Designing a nanobody against an anti-sigma regulatory factor

A glutamate on a helix, beside a beta strand carrying more glutamates, marked this site on the anti-sigma regulatory factor (a Ser/Thr protein kinase) from Chloracidobacterium. The binder was a nanobody, numbered here sequentially along its chain. Plausible as they may look, all the structures and binding effects were computed, and none was measured.

The target: MSANVPKRIELEIPIAHDNELEAARVAEQLATEIHLGPDCLAEIKMALVEGILNAFEHSGSTIPKVRVEFAVHDEELEVVVQDFGQGFDPSERPSLRPLQRRGYGRMLMESLMDDVKYFTSPQGTRLVMKKRLPKCA

The starting nanobody: QVQLQESGGGLVQPGGSLRLSCAASGTIFKDTVMGWYRQAPGKERELVASILFVGSTSYAESVEGRFTISRDNVKNTLYLQMNSLKPEDTAMYYCRDQLSDSWGQGTQVTVSS

That helical glutamate, target E22, initially met binder L52, F53 and V54 of CDR2, while CDR3 and the framework lay along the target strand from R8 to E12. Each variant was compared with its parent, the best design up to that point.

1. We began with F53D in CDR2 and Q98D in CDR3. F53 had rested against target R25, V26 and Q29 and made a backbone hydrogen bond to E22; Q98 had hydrogen-bonded to the backbone of target E10. Predicted binding was reduced, and no reliable complex emerged. Carboxylates near E22 and E10 may have been repelled, though neither change was tested alone.

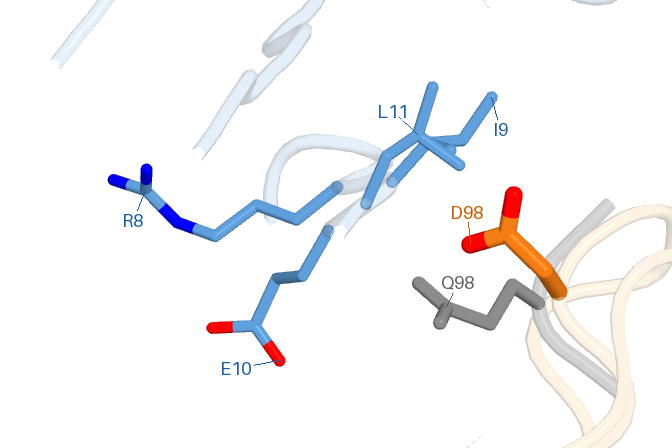
Q98D laid onto the parent's pose near target R8 to L11, with the old side chain gray, the new one orange and target residues blue. Throughout, dashed lines are the polar contacts of just the one model drawn; the discussion ignores those that don't recur across predictions.

2. S56H and S58E came together in CDR2, where S56 had grazed target N19 and S58 had leaned on target E12. The variant underperformed in silico and could not be placed with confidence. A glutamate facing E12 was a plausible cause, as was the bulkier histidine.

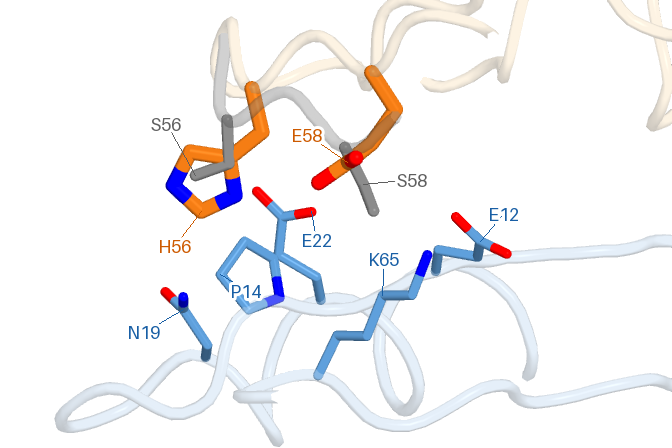
S58E and S56H with target E12, P14, N19, E22 and K65.

3. D31E in CDR1 was paired with R96L in CDR3. D31 had made a backbone hydrogen bond to target Q29, while R96 had bonded to the backbone of target R8 and formed a salt bridge with E10. This was a poorer predicted binder, with an uncertain binding mode. Leucine could supply neither of arginine's polar interactions, which may have mattered.

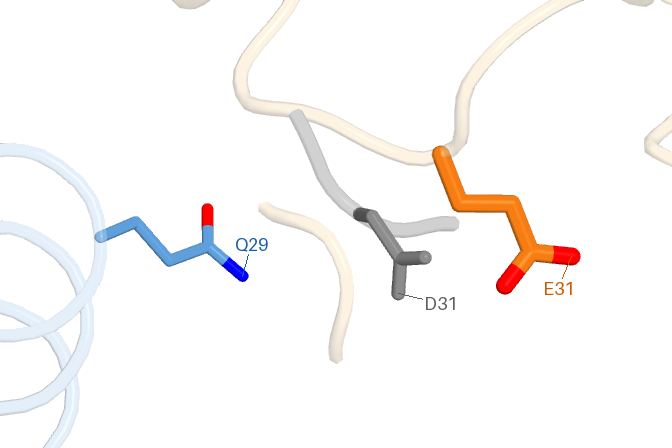
D31E laid onto the parent's pose beside target Q29.

4. F53W enlarged the ring lying against target R25, V26 and Q29. Predicted binding was reduced. No dependable pose was found, suggesting that this stretch of helix could not readily accommodate a double ring.

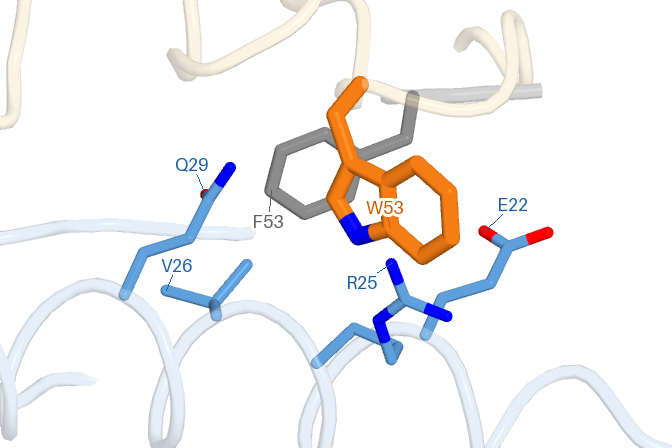
F53W with target E22, R25, V26 and Q29.

5. V54N replaced a CDR2 valine that had simply rested against target E22. The variant outperformed its parent in silico by a wide margin and was carried forward. N54 hydrogen-bonded to target N19 and E22, with a further backbone bond to E22, and binder L52 and S56 gained contacts with target I13 and P14. An amide probably satisfied polar groups that valine could only cover.

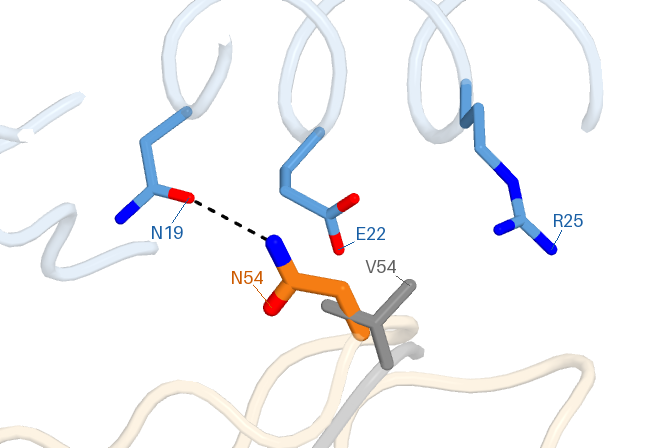
V54N with target N19, E22 and R25.

6. Next came S50N and T57W in CDR2, whose original residues had only brushed target E12 and P14, respectively. Predicted binding was improved, and both changes entered the parent. N50 lay against E12 and hydrogen-bonded to its backbone, whereas W57 still hardly reached P14. The contacts pointed to the asparagine, although this pair alone could not settle the credit.

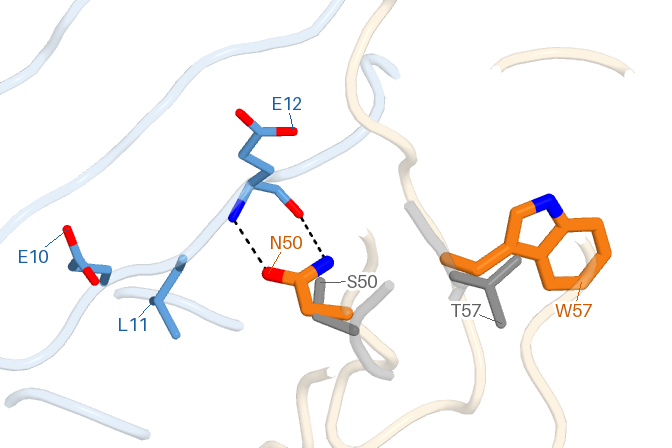
S50N and T57W with target E10, L11 and E12.

7. S56I altered a serine that now sat against target P14. The result was a much poorer predicted binder. Isoleucine touched both P14 and E22, but binder N50 lost its packing on E12, L52 its contact with I13, and F53 its backbone bond to E22. The branched side chain seemingly pushed the loop out of place.

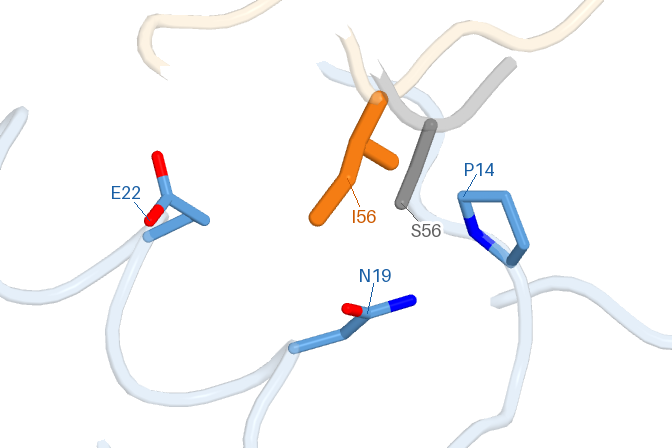
S56I with target P14, N19 and E22.

8. N54R was combined with Q98Y, replacing the amides bonded to target N19 and E22 and to the backbone of E10. Predicted binding was sharply reduced, leaving no trustworthy model of the complex. Arginine might seem a natural partner for E22, but either large side chain could have disrupted a closely fitted hydrogen bond.

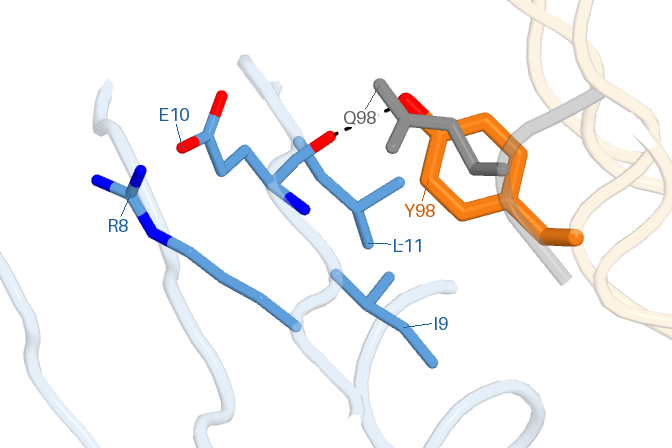
Q98Y with target R8, I9, E10 and L11.

9. Y59E changed a CDR2 residue that had made a backbone hydrogen bond to target K65. This was a better predicted binder and became the parent. The bond persisted, and binder L47, S58 and Q98 gained contacts with target E10, P14 and I9, respectively, while R96 lost its salt bridge. Attraction to K65 was conceivable, but no new contact of E59 itself explained the gain.

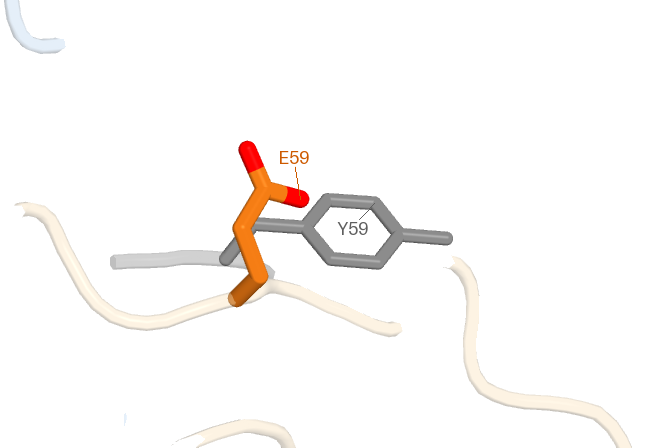
Y59E, with no target residue close enough to be drawn.

10. D31E returned on its own, at a point when D31 formed a salt bridge with target R25. Predicted binding was essentially unchanged, and the parent was kept. E31 only skimmed R25, and binder Y37 lost its packing on E10, so the bridge appeared dispensable. This cast suspicion on R96L in variant 3, albeit in a different parent.

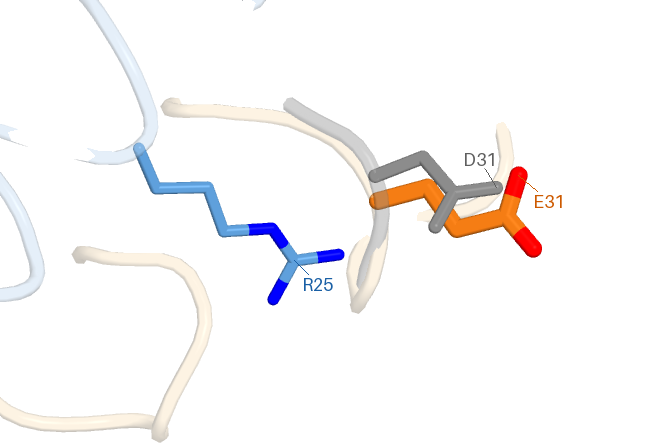
D31E beside target R25.

11. L52I reshaped the CDR2 leucine that touched target I13 and E22. The variant underperformed in silico. I52 kept E22 but missed I13, while binder N54 lost a hydrogen bond to E22 and Q98 its contact with I9. Branching nearer the backbone probably cost reach and disturbed the neighbouring residues.

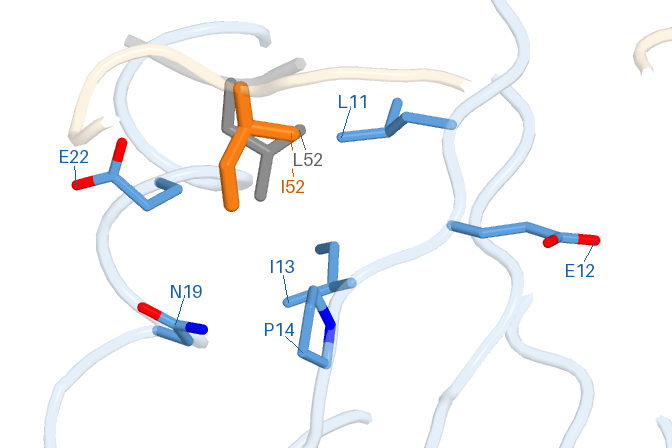
L52I with target L11 to P14, N19 and E22.

12. N54H put a ring in place of the amide linking target N19 and E22. Predicted binding was greatly reduced. Histidine still bonded to E22 but not to N19, and contacts made by binder K30, L47 and Q98 disappeared. The ring likely could not serve both partners without shifting the nanobody.

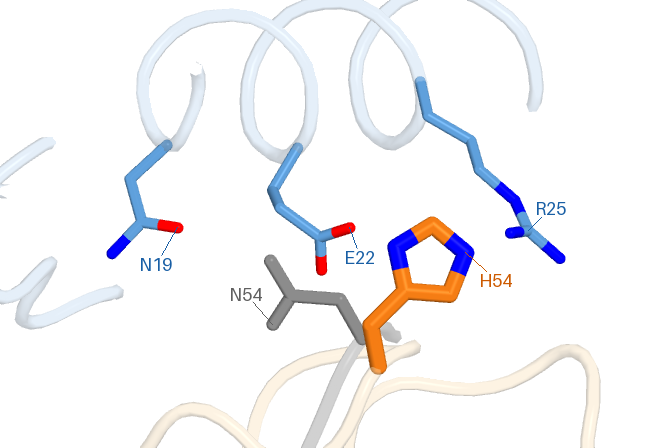
N54H with target N19, E22 and R25.

13. W57T restored threonine where tryptophan had scarcely met target P14. The variant performed about as well as its parent in silico, and W57 stayed. T57 was equally peripheral; binder S58 gained a hydrogen bond to E12 as S56 lost one to N19. Tryptophan therefore seemed to have contributed little in variant 6.

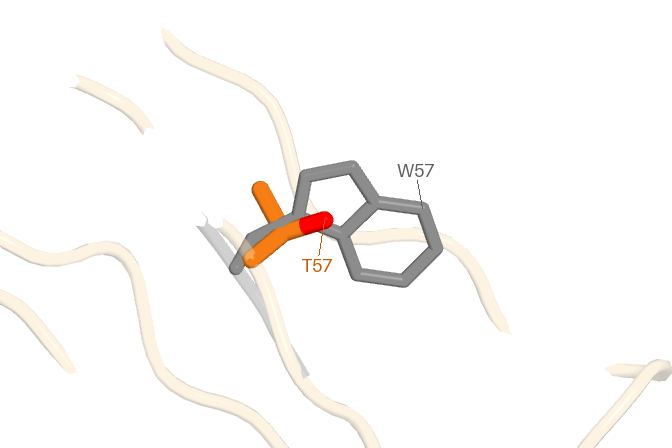
W57T, with no target residue near enough to appear.

14. N54S shortened the side chain bonded to target N19 and E22. It gave a poorer predicted binder, though the drop was smaller than with histidine. Serine retained a hydrogen bond to E22 but lost N19, the backbone bond and the packing. It was apparently small enough to fit, yet too short to span both partners.

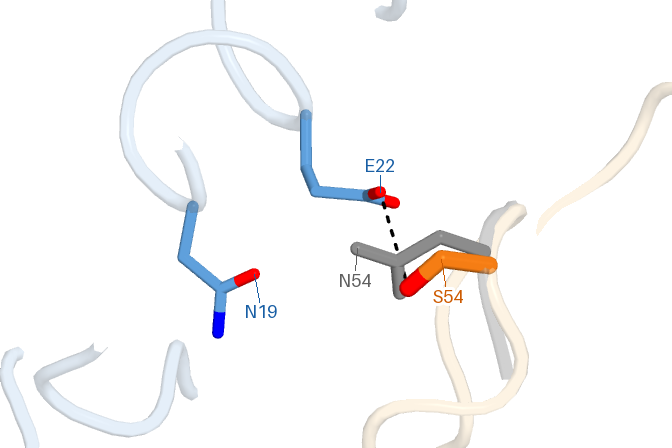
N54S with target N19 and E22.

15. N50S restored serine where asparagine had bonded to the backbone of target E12. Predicted binding was reduced. S50 barely reached E12 and binder N54 lost a hydrogen bond to E22; a new bond from S58 to E12 did not compensate. Together with variant 13, this credited the gain in variant 6 to N50, probably through its reach to the strand.

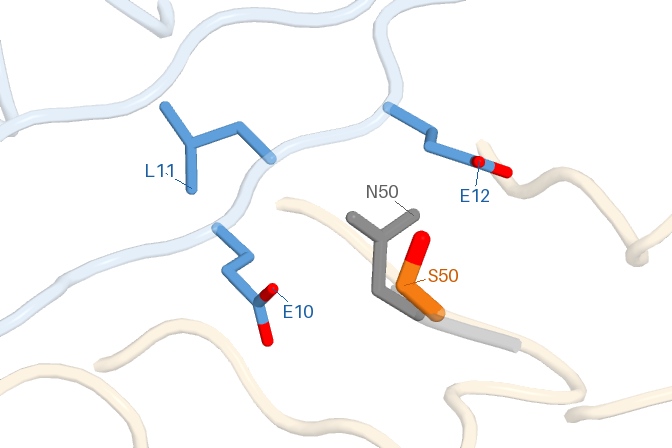
N50S with target E10, L11 and E12.

16. F53Y added a hydroxyl to the ring resting on target E22, R25 and V26. Predicted binding was about the same, and phenylalanine was retained. Tyrosine preserved those contacts and the backbone bond to E22, while gains and losses elsewhere seemed to cancel. A single aromatic ring appeared to suit this spot, with or without a hydroxyl.

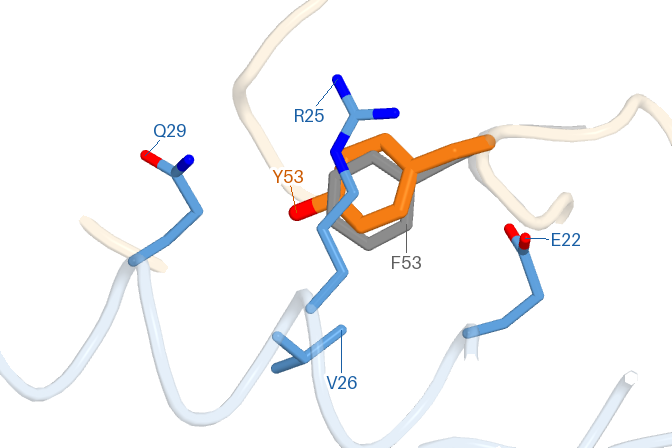
F53Y with target E22, R25, V26 and Q29.

The best design overall was variant 9, carrying S50N, V54N, T57W and Y59E. It was a far better predicted binder than the start, with a confidently modelled interface.

Its sequence: QVQLQESGGGLVQPGGSLRLSCAASGTIFKDTVMGWYRQAPGKERELVANILFNGSWSEAESVEGRFTISRDNVKNTLYLQMNSLKPEDTAMYYCRDQLSDSWGQGTQVTVSS

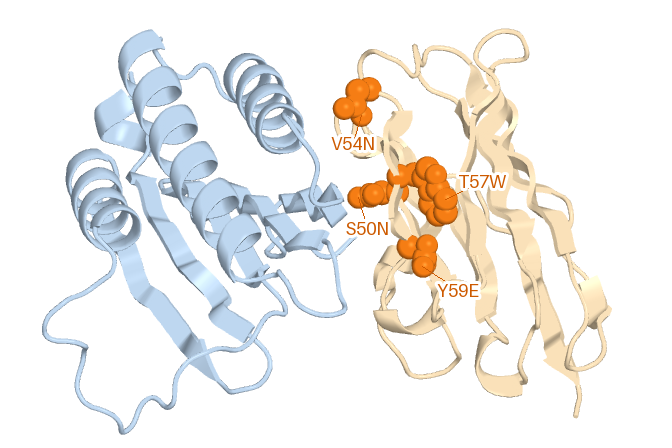
The final complex, with the target pale blue, the binder pale orange and side chains that differ from the start as orange spheres.

What this target wanted, according to the predictions, was a closely fitted CDR2 spanning helix and strand. They favored asparagine at binder position 54 to link target N19 and E22, and another at 50 to reach the E12 backbone. Between these, they favored leucine at 52 against target I13, and phenylalanine or tyrosine at 53 on the helix. Serine was preferred at 56 and glutamate over tyrosine at 59, while 31 and 57 tolerated the alternatives tried. Binder R96 and Q98 held the backbone of the target strand and seemed worth keeping, although they were only changed in pairs with other residues.

The predictions argued against tryptophan at 53, isoleucine at 52 or 56, and valine, histidine or serine at 54. More tentatively, they also disfavored new acidic side chains facing target E10, E12 or E22.